# Minibinder substitutions against a pollen Ole e 1 allergen/extensin

The target was a pollen Ole e 1 allergen/extensin protein, possibly a single domain of it. The site lay mainly on beta strands and was approached by a helical minibinder of 77 residues. All structures and outcomes here were computed, and none was measured in an experiment.

Target sequence: MTKMIKKGVLALAIIAASPHTLAQYANVEGTYSSPGGLFLQVIVLDIQKGDIAATTTVVQGACSGTVAGLGKVVGRKMTFTPFTKEENGEACTITVEFDKPFKHGKIKGESCMVYSGVACGWEGGTVTKGK

Starting binder: MSEEEFEKVQEVLELLENEKYDEAKEAFKELTLEGKKEAVVLQAEKAGLSNFESAIEKQYEMLKIYRDDYEEQKAKQ

The two are predicted to dock like this:
């Protein structure tokens, strides 16, 4: 057993044990708002898998809507669905497309009218991360 | 959910409104899974009916309470 053991690869795995190896998912967490009455709050539940909890609120005059639930971020796209679903099985899905630094997001809802009514909704409006 | 559980949910919301975050966190842990989800939803709706800028922080605190409980429940598995 005179072979040289390749130890150079062993700089290795220690870095992979760091809780910060998925920093991009940590950056999605926070509060986001717009002057136009659109809001988003995101909490990361699993930084490695990108599991999140989120809430979004839209307010336009007397019309308001809220979706709160669980979802996932993959790359710069986050999706979440409401905790409370329609009894008839219709699914609401909120999608947020973020920019690279997670400073801005565009929020679009699919099948979410039951959560806001017909007068307002999630139609691609932009939010900006606070602080 | 039962009326008893709904009353516990309302207590969590009141504790949050009064900025008693540690008490809200402990009360939240006593809810059923359904009650925890409802607490998050109702707090978000309450924030939507008020001044959003002043209420965003309370909704974000609710989500942090949800995560703390989520991590605690996961550790019990």
């Amino acid at each position: 057993m005179t072979k040289m053991i390749k130890k150079g690869v062993l700089a290795l795995a220690i870095i992979a044990a760091s809780p910060h190896t998925l920093a991009q998912y940590a950056n999605v967490e926070g509060t986001y708002s717009s002057p136009g009455g659109l809001f988003l709050q995101v909490i990361v539940l699993d930084i490695q898998k990108g599991d999140i909890a989120a809430t979004t609120t839209v307010v336009q005059g007397a019309c308001s809507g809220t979706v709160a639930g669980l979802g996932k971020v993959v790359g710069r796209k986050m999706t979440f669905t409401p905790f409370t679903k329609e009894e008839n099985g219709e699914a609401c899905t909120i999608t947020v497309e973020f920019d690279k630094p997670f400073k801005h997001g565009k929020i679009k809802g699919e099948s979410c009218m039951v959560y806001s009514g017909v007068a307002c909704g999630w139609e691609g409006g932009t939010v900006t991360k606070g602080k | 959910m039962s009326e008893e559980e709904f009353e516990k949910v309302q207590e969590v919301l009141e504790l949050l409104e009064n900025e008693k975050y540690d008490e809200a966190k402990e009360a939240f842990k006593e809810l059923t899974l359904e009650g925890k989800k409802e607490a998050v939803v109702l707090q978000a709706e309450k924030a939507g009916l008020s001044n959003f800028e002043s209420a965003i922080e309370k909704q974000y605190e609710m989500l942090k309470i949800y995560r703390d409980d989520y991590e605690e429940q996961k550790a019990k598995q």

Initially, binder helix 3 rested on target T55, T66 and F83, while helix 4 ran across target F39, Q41, I43 and L45, forming salt bridges with target E29 and D46. Each mutant was compared with the parent, the best binder up to that point.

## 1. Positions 38, 41 and 68

With E to K at position 38, V to Y at 41 and D to E at 68, the modelled interface improved, and this became the parent. In helix 3, V41 had touched target F83, whereas the larger Y41 lay against target T66, A68 and T84. That broader coverage was a plausible cause, though not isolated. Position 38 only grazed the target before and after, and 68 made no lasting contact.

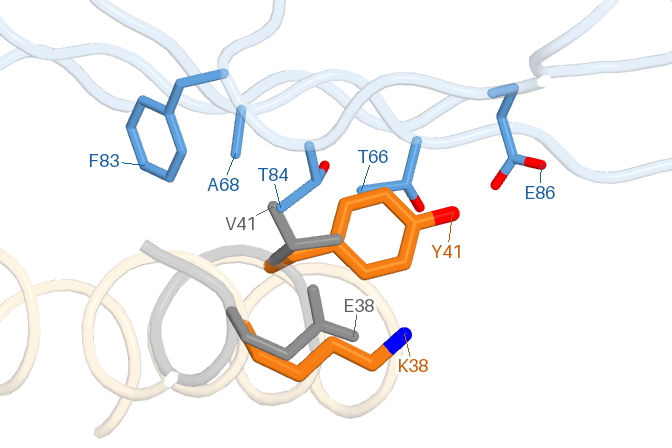
V to Y at 41 and E to K at 38 near target T66, A68, F83 and T84, with old side chains gray, new ones orange and target residues blue. Each close-up shows one of several predicted models, with close polar atoms joined by dashes; some don't hold up in repeat predictions, and the text doesn't count them.

## 2. Positions 59 and 64

Substituting Q to L at position 59 and K to R at 64 ranked far lower. In helix 4, Q59 had contacted target Q41 and hydrogen-bonded to target T55, while K64 had touched target I43. Neither replacement held a contact, and the binder sat differently. Leucine's inability to form side-chain hydrogen bonds may have contributed.

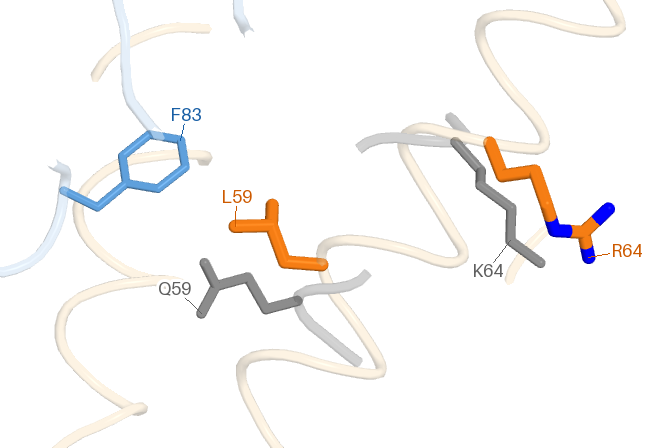
Q to L at 59 and K to R at 64 with target F83, the old binder superimposed on the new pose.

## 3. Positions 52 and 59

F to L at position 52 with Q to N at 59 strengthened the modelled interaction, giving a new parent. Loop position 52 had no stable contact on either side of the change. N59 kept the hydrogen bond to target T55 and added one to target Q41, suggesting that the shorter amide fitted this polar pair better.

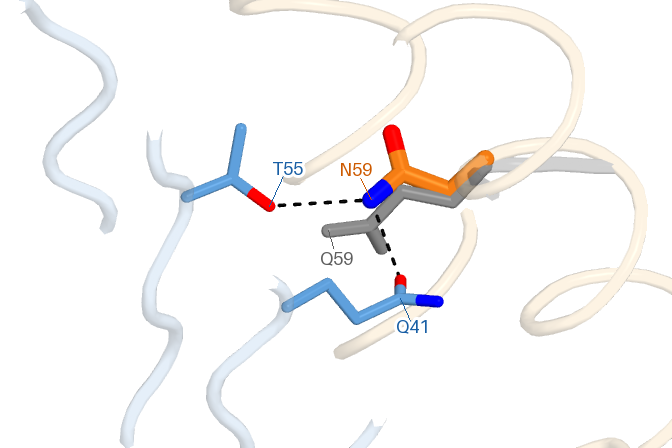
Q to N at 59 beside target Q41 and T55.

## 4. Positions 37, 41, 52 and 59

The mutant with K to V at position 37, Y to V at 41, L to F at 52 and N to Q at 59 ranked lower. V37 still touched target F83, and F52 reached target V59. However, V41 traded target T66 and A68 for F83, and Q59 lost the hydrogen bond to target Q41. These reversals supported, without separating, the proposed roles of binder Y41 and N59.

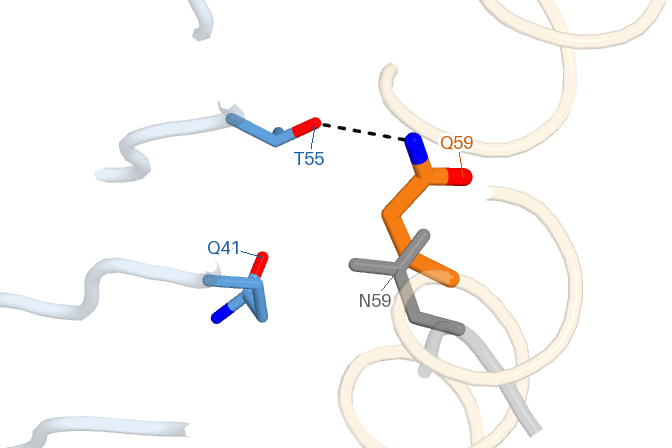
N to Q at 59 beside target Q41 and T55.

## 5. Positions 40 and 44

After V to M at position 40 and A to Y at 44, the modelled interface deteriorated sharply. M40 stayed on target F83. A44 had sat against target T55, and Y44 extended to target T66 and A68, which binder Y41 no longer touched. Binder E45 also lost target T66, so the new ring may have crowded out its neighbours.

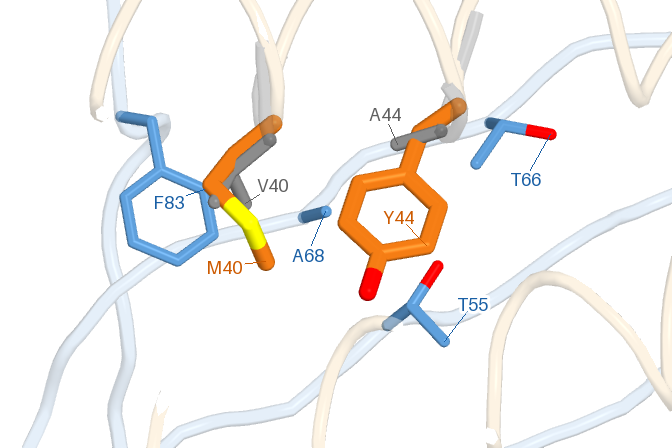
A to Y at 44 and V to M at 40 near target T55, T66, A68 and F83, the old binder superimposed on the new pose.

## 6. Positions 37, 41, 51 and 67

K to N at position 37, Y to T at 41, N to S at 51 and R to P at 67 were predicted to destabilize the complex greatly. No reliable placement emerged. R67 had formed a salt bridge with target E29, hydrogen-bonded to the backbone of target V44 and lain across target I43 and L45. Proline could replace little of this and might also have disrupted helix 4.

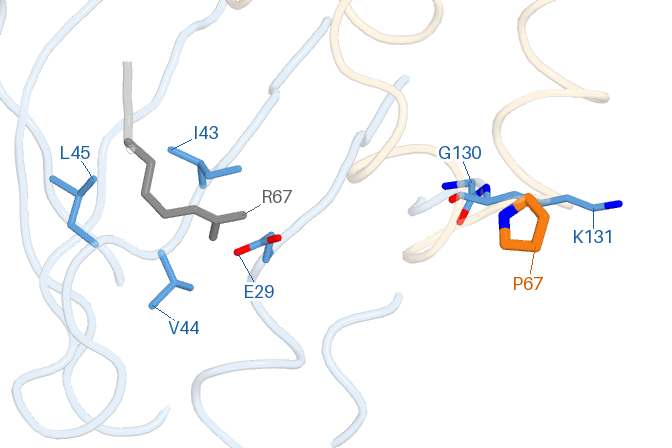
R to P at 67 near target E29, I43, V44 and L45, the mutant overlaid on the parent's pose.

## 7. Positions 45, 51, 56 and 63

The modelled interaction became much weaker with E to Q at position 45, N to I at 51, I to L at 56 and L to I at 63. Q45 lost target T66, and both I51 and L56 lost target F39. L56 also lacked the backbone hydrogen bond to target Q41, while I63 kept only target I43. Leucine and isoleucine differ only in branching, so side-chain shape may have mattered.

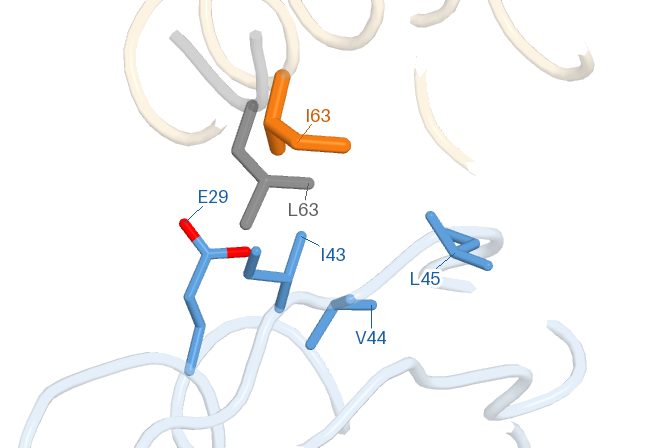
L to I at 63 near target E29, I43, V44 and L45, the old binder superimposed on the new pose.

## 8. Positions 40, 59, 60 and 66

Combining V to N at position 40, N to H at 59, Y to E at 60 and Y to D at 66 ranked far lower. The binder could not be placed with confidence. Y66 had covered nonpolar target L45, A53, L70 and F83, a likely poor setting for aspartate. Y60 had hydrogen-bonded to target E29, which glutamate might repel.

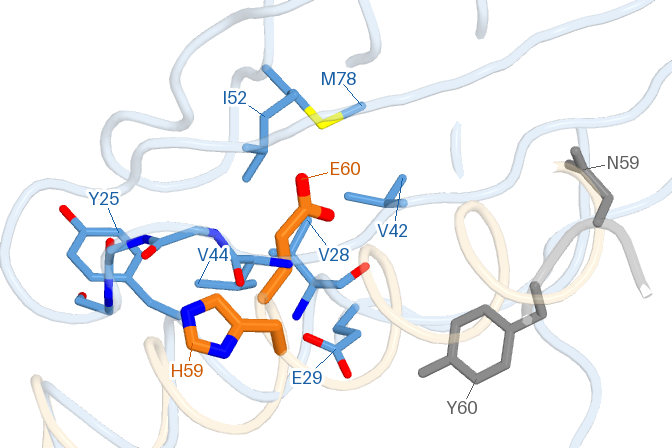
Y to E at 60 and N to H at 59 with target residues including E29, V42 and V44, the mutant overlaid on the parent's pose.

## 9. Positions 45, 63 and 66

With E to T at position 45, L to Q at 63 and Y to I at 66, the modelled interface deteriorated badly. The pose was uncertain, leaving new contacts unknown. L63 had lain on target Q41 and I43, so a polar replacement there, alongside a smaller residue at 66, probably eroded hydrophobic packing.

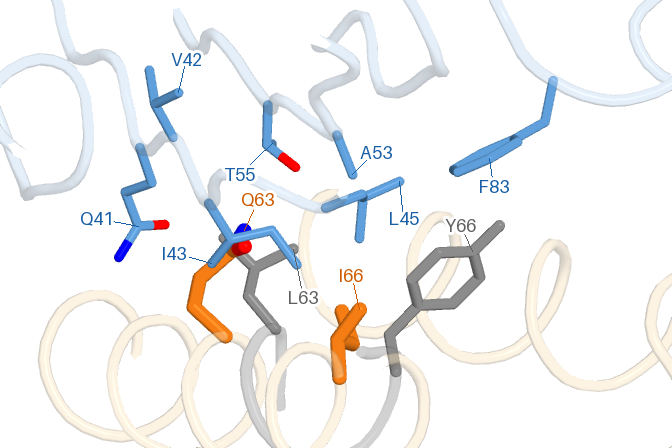
L to Q at 63 and Y to I at 66 near target Q41, I43, L45 and F83.

## 10. Positions 32, 45 and 66

T to N at position 32, E to T at 45 and Y to V at 66 weakened the modelled interaction greatly. Loop position 32 stayed off the interface, and T45 merely brushed target T66. V66 retained none of the tyrosine's contacts, suggesting that valine was too short for the nonpolar patch.

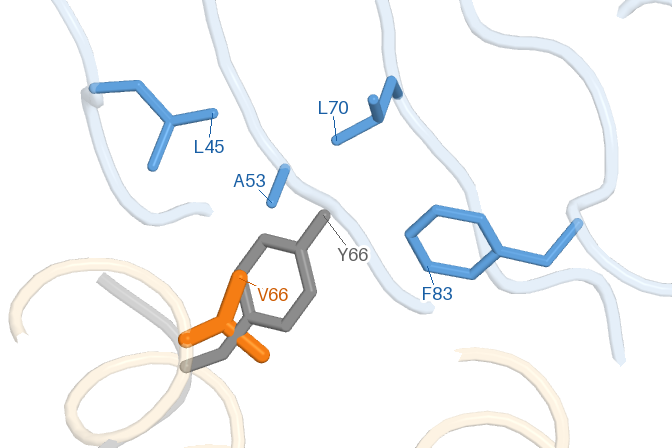
Y to V at 66 facing target L45, A53, L70 and F83.

## 11. Positions 44, 56, 63 and 67

A to Q at position 44, I to M at 56, L to E at 63 and R to F at 67 together ranked much lower. The binder shifted: Q44 and M56 reached target F83, E63 hydrogen-bonded to target T55, and F67 lay on target G30, T31, Q41 and I43. These contacts apparently did not make up for the original arrangement, including the salt bridge to target E29.

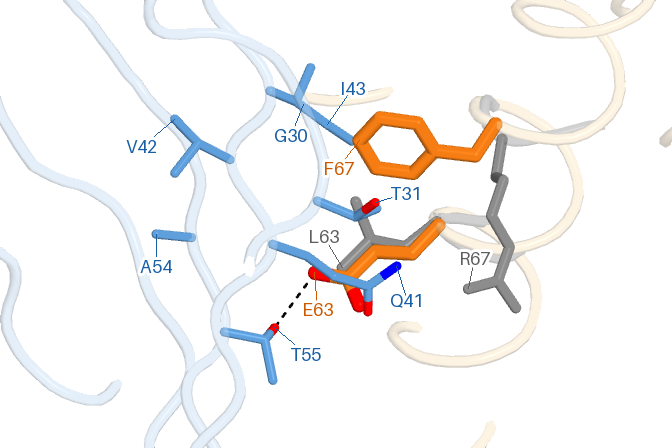
R to F at 67 and L to E at 63 near target T31, Q41, I43 and T55, the old binder superimposed on the new pose.

## 12. Positions 40, 45 and 60

Marked destabilization of the complex was predicted for V to K at position 40, E to I at 45 and Y to N at 60. The old residues had contacted target F83, T66 and E29, respectively, and the mutant had no dependable pose. Placing a charge where valine had met an aromatic ring was one possible cost.

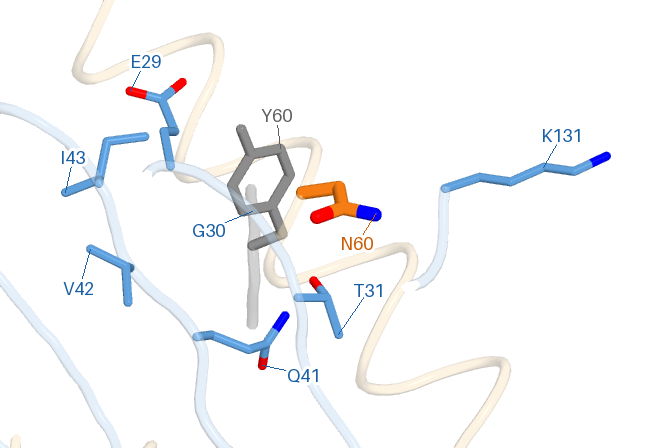
Y to N at 60 near target E29, G30 and T31, the mutant overlaid on the parent's pose.

## 13. Positions 51, 63, 66 and 67

The mutant carrying N to G at position 51, L to I at 63, Y to M at 66 and R to P at 67 ranked far lower. Its placement was unresolved. All four old residues had touched the target, so the cause was unclear, although proline again removed the arginine that paired with target E29.

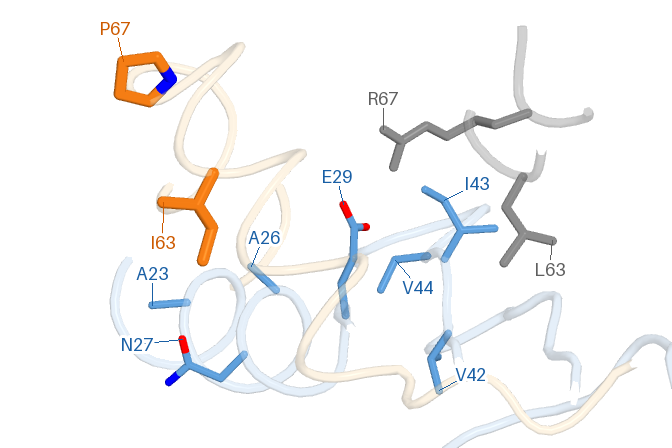
R to P at 67 and L to I at 63 near target E29, I43 and V44, the mutant overlaid on the parent's pose.

## 14. Positions 51 and 60

N to I at position 51 with Y to L at 60 left the ranking essentially unchanged, and the parent was kept. I51 lost target F39, while L60 lost the hydrogen bond to target E29 and only skimmed target Q41 and I43. Both lost contacts therefore seemed dispensable, pointing to other substitutions as the main costs in mutants 7, 8 and 12.

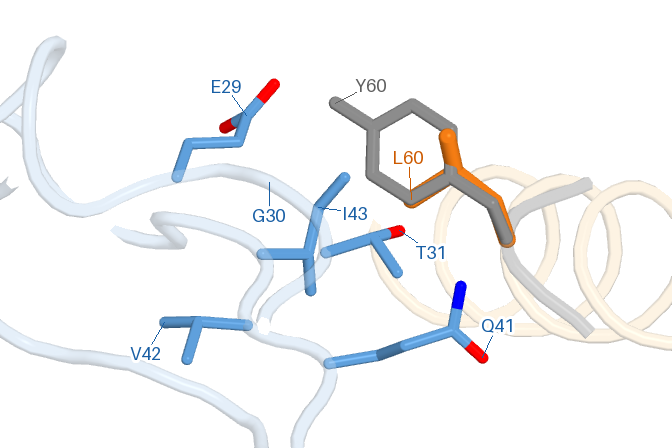
Y to L at 60 near target E29, Q41 and I43.

## 15. Positions 37 and 59

The modelled interface deteriorated sharply with K to V at position 37 and N to D at 59. V37 kept target F83, but D59 lost the hydrogen bonds to target Q41 and T55. Aspartate matches asparagine in size but is charged and lacks a side-chain donor, making it the likelier cause, though valine was not tested alone.

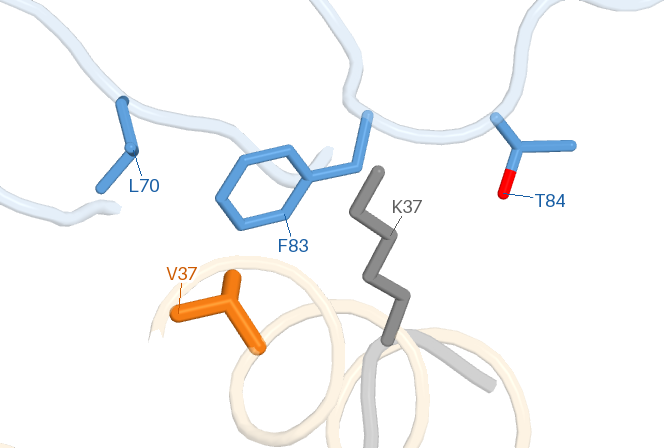
K to V at 37 beside target L70, F83 and T84.

## 16. Positions 22, 37, 51 and 57

D to K at position 22, K to R at 37, N to S at 51 and E to D at 57 ranked higher and were carried forward. R37 stayed on target F83 and S51 on target F39, while 22 and 57 remained off the interface. Binder Y60 shifted its packing from target E29 to G30. These small differences did not explain the gain.

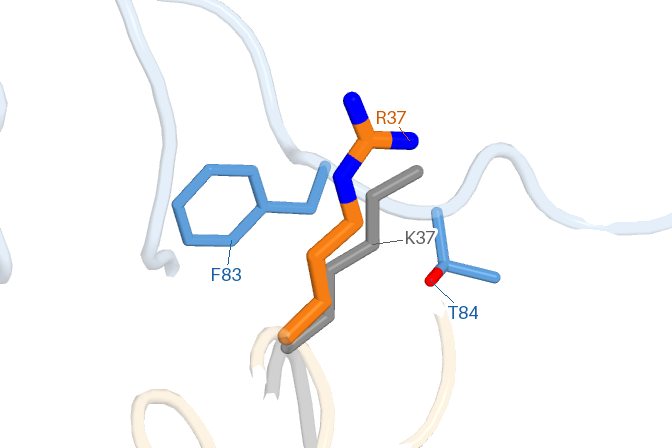
K to R at 37 beside target F83 and T84.

## The resulting design

Mutant 16, which inherited the substitutions of mutants 1 and 3, was the best overall. It ranked far above the start, with a confidently predicted interface.

Final binder: MSEEEFEKVQEVLELLENEKYKEAKEAFKELTLEGKRKAVYLQAEKAGLSSLESAIDKNYEMLKIYREDYEEQKAKQ

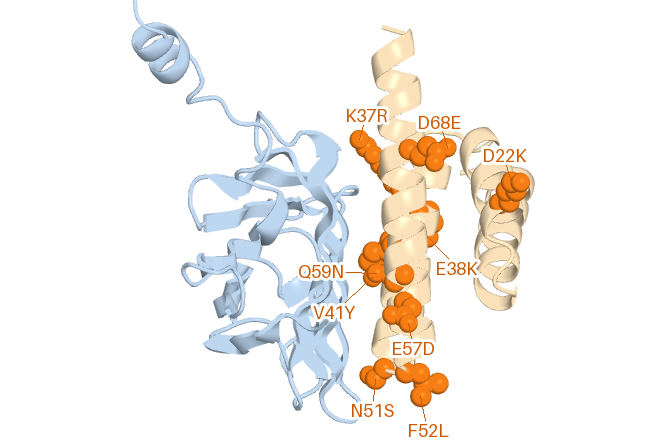
The final complex, with the target pale blue, the binder pale orange and side chains differing from the start as orange spheres.

## What the predictions favored

Substitutions always came in groups, so individual preferences remained inferences. In binder helix 3, the predictions favored a long basic residue at 37 and valine at 40 against target F83, tyrosine at 41 over target T66 and A68, small alanine at 44 against target T55, and glutamate at 45 on target T66.

In helix 4, they favored isoleucine at 56 on target F39, asparagine at 59 bridging target Q41 and T55, leucine at 63 on target I43, and tyrosine at 66 across target L45, A53, L70 and F83. Arginine at 67 paired with target E29, while binder E53 and K74 formed salt bridges with target K131 and D46.

Binder positions 51 and 60 appeared more tolerant. The changes to avoid, judging by the mutants that contained them, were bulk at 44, leucine or aspartate at 59, polar residues at 40 or 63, smaller residues at 66, and loss of arginine at 67, particularly to proline.